The antibody in this study covered a patch on a eukaryotic glutaredoxin where loops met the start of a helix. The patch offered exposed tyrosines and other nonpolar side chains, with polar and charged groups around its rim.

Target sequence: MALAKAKEIVASNPIVVFNKSYCPYCVAVKELLRKLGATYKVIELNTESDGSEIQASLKEWTGQHIVPNVFIGGKHIGGCDDN

Starting antibody Fv: VH: QVQLPESGPRLVKPSETLSLTCSVSGESISKSGQIWTWIRQHPGKGLEWIGNINILGLTFYSPSLKTRLTISIDTSKNQFYLRLNSATAADTAVYYCARDRETETDDGISGFIIDVWGQGTTVTVSS VL: DIVMTQSPLSLPVTPGEPASISCRSSQSLLNDDGYSSLDWYLQKPGQSPQLLIYLASYRASGVPDRFSGSGSGTYFTLKISRVEAEDVGVYYCMQTRKLPFTFGQGTKVEIK

All structures and outcomes here were computed, and none was checked by experiment. Antibody residues are marked HC (heavy chain) or LC (light chain) and numbered sequentially along each chain. Residues without a chain label belong to the target.

At the start, the target's Y25 was surrounded by HC I35, HC N52, HC F60, HC D100, HC F112, LC L99 and LC F101. CDR-H3 also lay against Y22, while CDR-H2 reached Q64 and I66. Salt bridges joined HC E102 to K20 and LC K98 to E31. Each round altered the current lead, initially this design.

## Round 1: three loops

Together, HC I35Y, HC L58M and LC F101L were predicted to stabilize the complex. In CDR-H1, isoleucine 35 had packed on Y25 alone. Tyrosine kept that contact, reached I66 and hydrogen-bonded to the backbone of V67, using both its ring and its polar tip. HC M58, like the leucine before it, only grazed the target, and LC L101 kept P24 but gave up Y25.

Elsewhere, HC S32 gained hydrogen bonds to Q64 and H65, HC F112 met P24, and the LC K98 salt bridge disappeared. The credit could not be divided, and all three substitutions were carried forward.

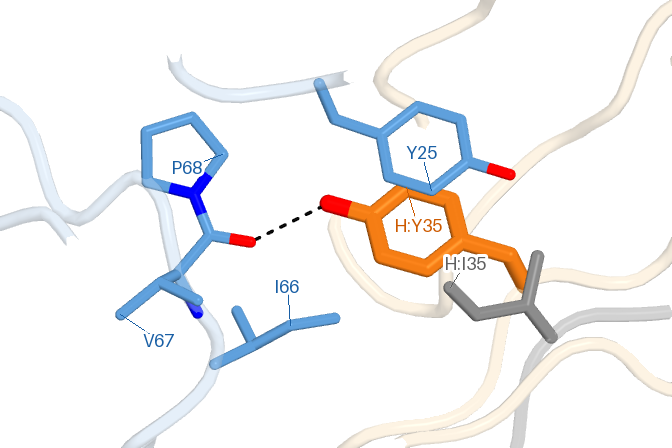
HC I35Y is shown near target Y25, I66, V67 and P68, with the old side chain gray, the new one orange and target residues blue. In every panel, a dashed line is a polar contact in that particular model; the text goes by what most predictions agree on, which may be fewer bonds.

## Round 2: a CDR-L3 threonine

LC T96D left predicted binding essentially unchanged. Both threonine and aspartate merely brushed Y22 and P24, so the new charge probably had little to interact with. HC L56 picked up a contact with G78, but the current lead stayed as it was.

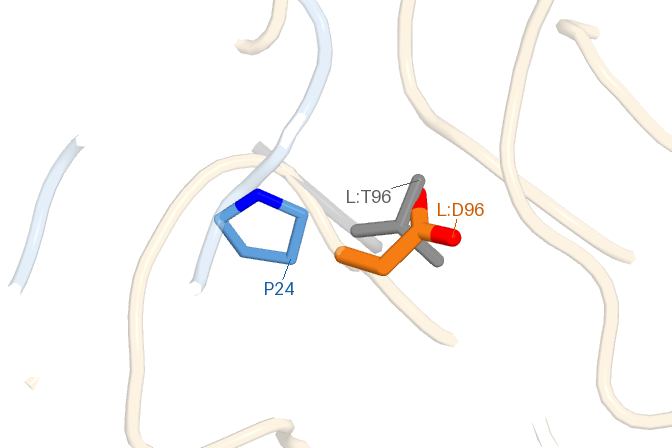
LC T96D is shown beside target P24.

## Round 3: a CDR-H2 leucine

HC L56S outperformed the current lead in silico. Leucine had packed on Q64 and I66, with a backbone hydrogen bond to G79. Serine gave up I66 and G79 but stayed against Q64 and hydrogen-bonded to it, plausibly a good match between a hydroxyl and an exposed amide. The LC K98 salt bridge to E31 also returned, while HC S32 lost its hydrogen bonds, so the benefit may not have been purely local. The serine was kept.

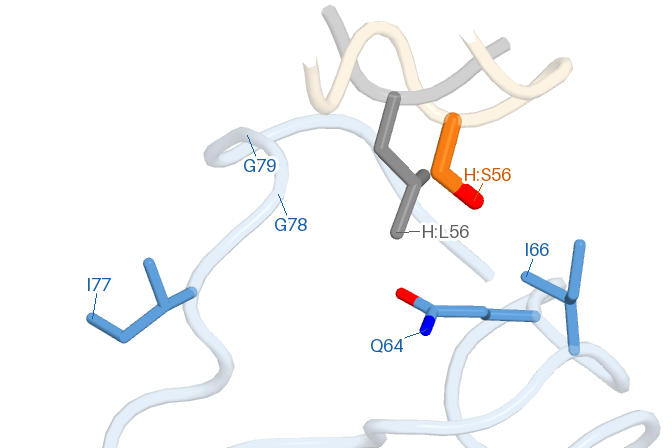
HC L56S is shown with target Q64, I66, I77, G78 and G79.

## Round 4: the CDR-H1 tyrosine

HC Y35M brought a predicted loss. Methionine still packed on Y25, but it missed I66 and had no hydroxyl to offer the V67 backbone. The LC K98 salt bridge went as well. This single substitution suggested that a nonpolar contact with Y25 was only part of the tyrosine's value, and the tyrosine stayed.

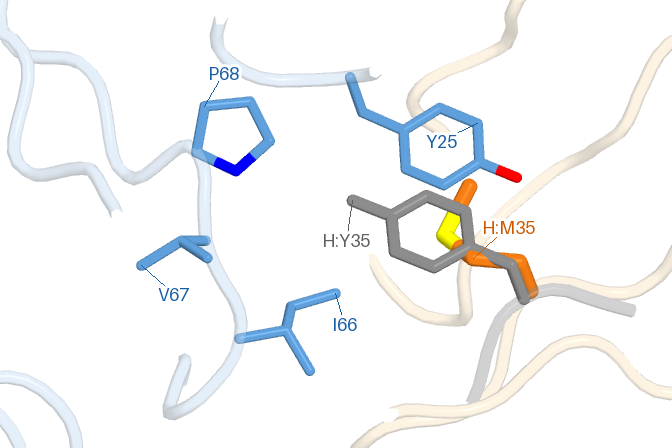
HC Y35M is shown with target Y25, I66, V67 and P68.

## Round 5: two isoleucines and a glutamate

The combination of HC Y35I, HC M58I and LC S36E was predicted to destabilize the complex severely. The antibody could no longer be placed reliably on the target, leaving no new contacts to interpret. Beforehand, HC Y35 had engaged Y25, I66 and V67, HC M58 had rested on P68, and LC S36 had made no consistent contact. Removing the tyrosine probably contributed, given round 4, but the other substitutions could also have mattered. None was retained.

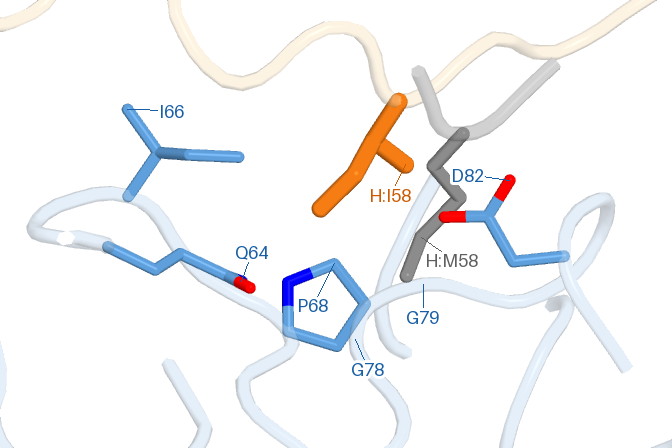
HC M58I is shown with target Q64, I66, P68, G78, G79 and D82.

## Round 6: two asparagines in CDR-H3

Predicted binding held about level with HC D100N and HC S110N. HC N100 hydrogen-bonded to Y25 as the aspartate had, suggesting that this bond did not need a negative charge. HC N110 packed on Y22 like the serine before it. Contacts with S21 shifted from LC D32 to LC N31 and LC D33, and the current lead was unchanged.

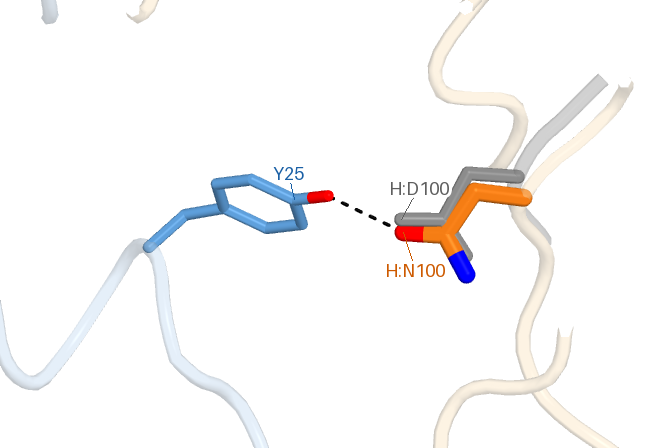
HC D100N is shown beside target Y25.

## Round 7: two shorter side chains

HC E102D with LC T96S gave a predicted gain. The shorter acid in CDR-H3 no longer packed on K20, but it preserved the salt bridge to it, along with the hydrogen bond and packing at Y22. HC E104 now formed its own salt bridge to K20, HC S32 packed on H65, and the HC S56 backbone bonded to G79, while LC D32 left S21.

LC S96 remained barely in contact. Aspartate may have seated the loop better around the lysine, although neither substitution was tested alone. Both entered the current lead.

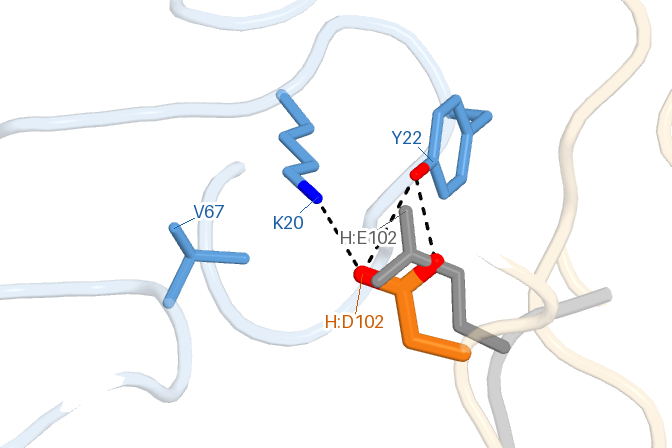
HC E102D is shown with target K20, Y22 and V67.

## Round 8: an amide at HC 102

With HC D102N, predicted binding was sharply reduced. Asparagine kept the hydrogen bond and packing at Y22 but, being neutral, could not form the salt bridge to K20. HC E104 lost its bridge too, and LC D32 replaced LC D33 against S21. Because the two side chains are so similar in shape, the result pointed to charge as the important property, and the aspartate stayed. The same exchange had been tolerated at HC 100, where the partner was an uncharged tyrosine.

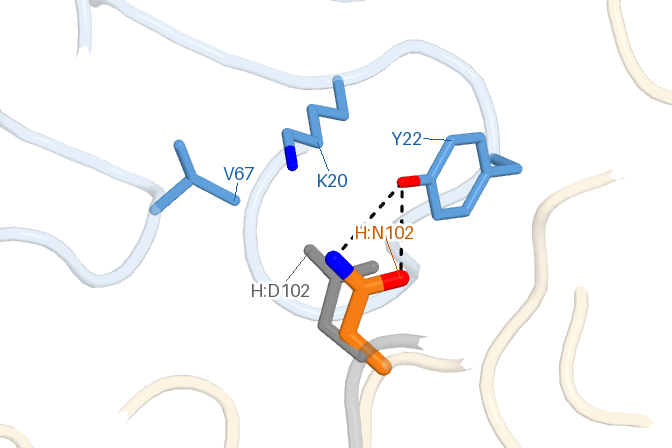
HC D102N is shown with target K20, Y22 and V67.

## Round 9: two serines

HC S56F and LC S96V, made together, were predicted to be harmless but no help. Phenylalanine exchanged the hydrogen bonds to Q64 and G79 for packing across G63, Q64 and I66, while HC N54 lost touch with I66. LC V96 packed on P24. Added nonpolar contact may have offset the lost bonds, and HC 56 evidently had room for a large side chain. Both serines remained in the current lead.

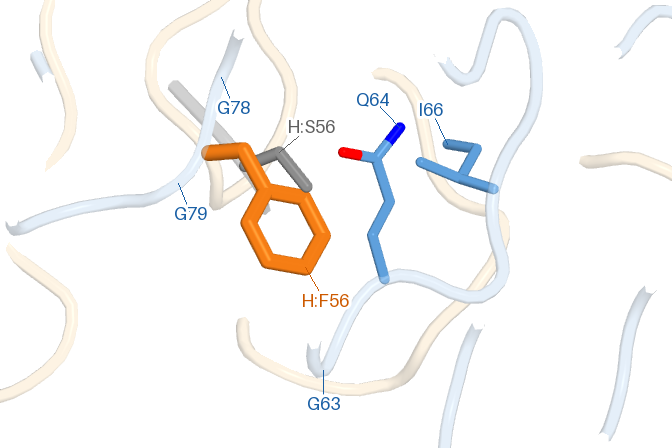
HC S56F is shown with target G63, Q64, I66, G78 and G79.

## Round 10: two longer acids

A design carrying HC D100E and LC D32E underperformed in silico by a wide margin. HC E100 kept the hydrogen bond to Y25 and added packing there. LC E32 packed on S21 and, like the aspartate, sat near the similarly charged E44. HC E104 lost its salt bridge to K20.

Crowding at Y25 or greater repulsion from E44 might have been responsible, but the contacts did not clearly explain so large a drop. The pair was discarded.

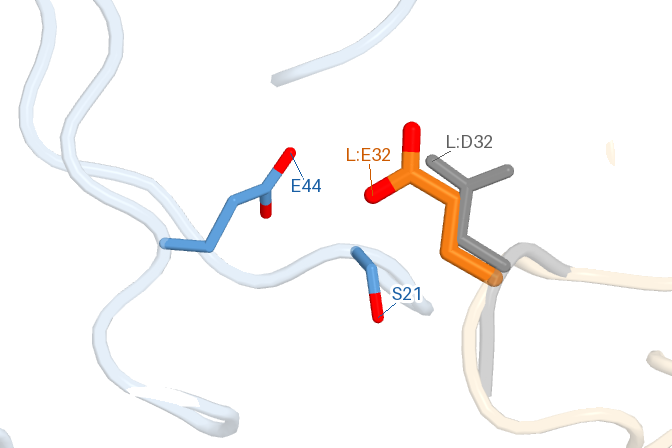
LC D32E is shown with target S21 and E44.

## Round 11: two branched side chains

A large predicted loss followed HC S110I and LC L101V. HC I110 packed on Y22 just as serine had, whereas the shorter LC V101 no longer reached P24. Losing that packing may have hurt, or the branched isoleucine may have fitted CDR-H3 poorly. The causes could not be separated, and neither substitution was kept.

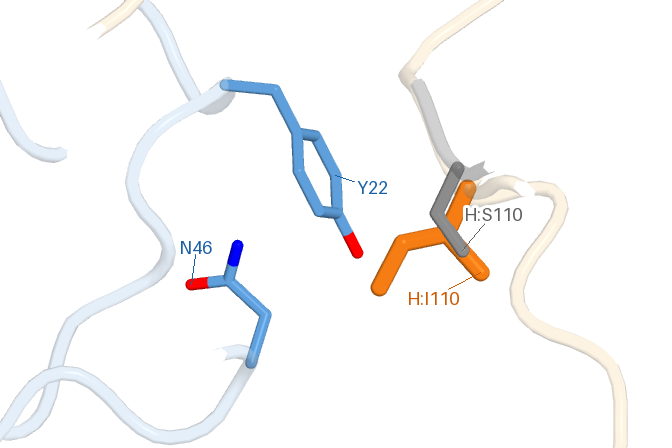
HC S110I is shown with target Y22 and N46.

## Round 12: a charge reversal in CDR-H3

HC E104R was predicted to be harmful. In the current lead, the glutamate formed a salt bridge to K20 and hydrogen bonds to Q55 and H65. Arginine made no lasting contact with the target. A positive side chain was probably a poor neighbour for the lysine, consistent with round 8, and the glutamate was retained.

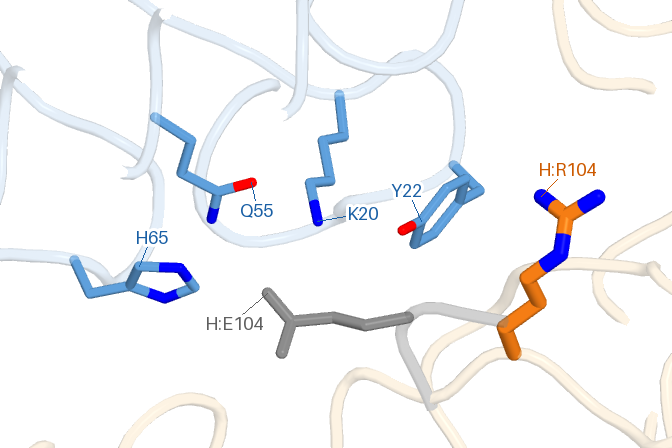
HC E104R is shown with target K20, Y22, Q55 and H65.

## Round 13: a CDR-H1 glycine

Predicted binding improved with HC G33D. Glycine, lacking a side chain, had only skimmed I66. Aspartate packed on H65 and hydrogen-bonded to it, a natural pairing of a carboxylate with a histidine. This new contact apparently outweighed the loss of the backbone bond between HC S56 and G79, and the design became the current lead.

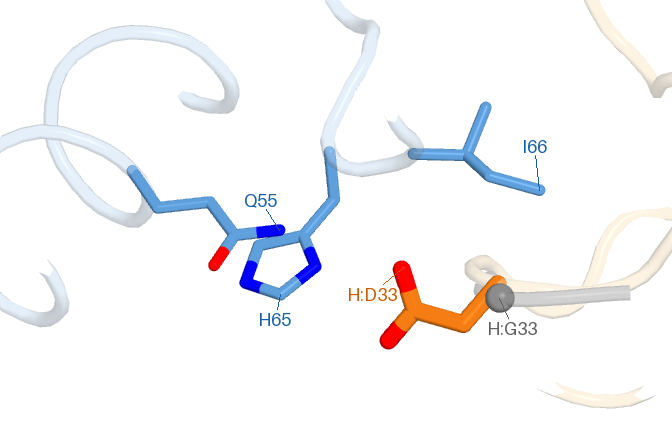
HC G33D is shown with target Q55, H65 and I66.

## Round 14: two aromatics and an acid

HC Y35L, HC F60L and LC D33N were jointly predicted to destabilize the complex. HC L35 packed on Y25 and I66 but could not bond to the V67 backbone. HC L60 kept Y25 while losing the helix residues A28 and V29, and LC N33 stayed peripheral.

HC N52 also let go of Y25. HC D33 traded its H65 hydrogen bond for a salt bridge to K59 and packing on Q64, and HC S30 bonded to K59. These additions apparently did not compensate for the looser fit around Y25, though no single substitution could be blamed. All three were dropped.

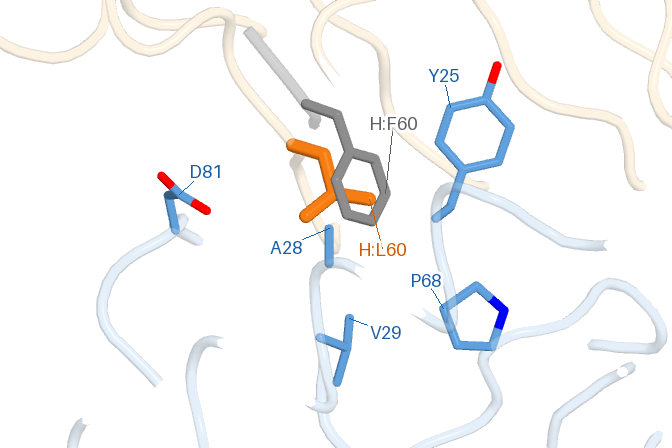
HC F60L is shown with target Y25, A28, V29, P68 and D81.

## Round 15: a CDR-H3 serine

HC S110G made no appreciable difference to predicted binding. Glycine lost most of the contact with Y22, while HC F112 gained packing on P24 and I66. Either the serine contributed little or its neighbour made up the difference. The current lead kept serine.

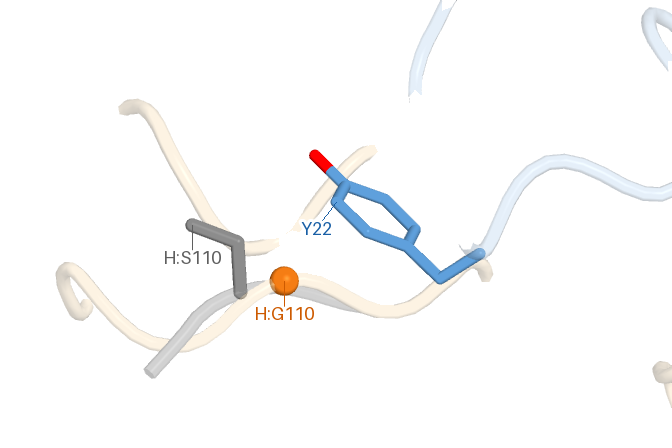
HC S110G is shown beside target Y22.

## Round 16: both chains

HC T103I, LC N31L and LC Y58R together were predicted to be roughly neutral. HC 103 and LC 58 had no stable target contact before or after, and LC L31 packed on Y22 as asparagine had. LC L101 lost P24 without an evident penalty, which cautioned against blaming round 11 on that contact alone. These substitutions were not adopted.

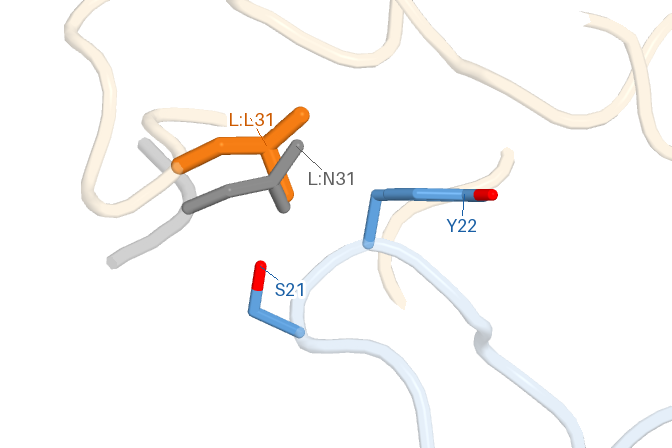
LC N31L is shown with target S21 and Y22.

## What the target wanted

The best design came from round 13. It carried HC G33D, HC I35Y, HC L56S, HC L58M, HC E102D, LC T96S and LC F101L. Its interface was modelled with confidence, and it far outperformed the starting antibody in silico.

Final antibody Fv: VH: QVQLPESGPRLVKPSETLSLTCSVSGESISKSDQYWTWIRQHPGKGLEWIGNINISGMTFYSPSLKTRLTISIDTSKNQFYLRLNSATAADTAVYYCARDRDTETDDGISGFIIDVWGQGTTVTVSS VL: DIVMTQSPLSLPVTPGEPASISCRSSQSLLNDDGYSSLDWYLQKPGQSPQLLIYLASYRASGVPDRFSGSGSGTYFTLKISRVEAEDVGVYYCMQSRKLPLTFGQGTKVEIK

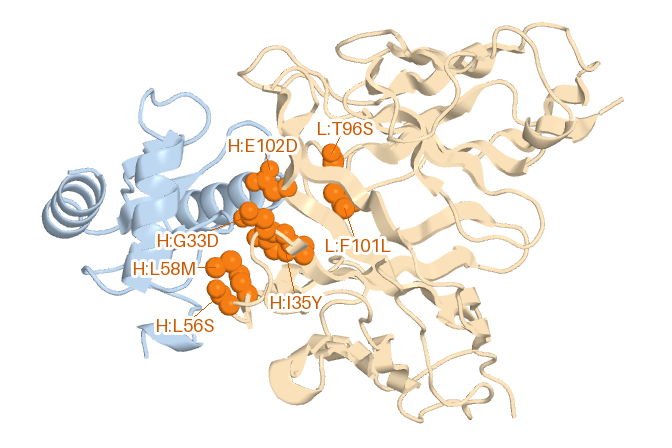
The whole final complex is shown with the target pale blue, the antibody pale orange and the side chains that differ from the start as orange spheres.

The predictions favored enclosing Y25, with a tyrosine at HC 35 that also reached I66 and the V67 backbone. HC F60, HC F112 and LC L99 supplied further nonpolar packing, and HC N52 and HC D100 supplied hydrogen bonds, although none of these was tested alone. The predictions also favored acids at HC 102 and HC 104 facing K20, aspartate at HC 33 for H65, and serine over leucine at HC 56 beside Q64. LC 96 was permissive, and HC 110 accepted glycine or asparagine.

The clearest things to avoid were removing or reversing the negative charge near K20 and replacing HC Y35 with an aliphatic side chain. With less certainty about the individual causes, the predictions also disfavored lengthening the acids at HC 100 and LC 32 together, and pairing isoleucine at HC 110 with valine at LC 101.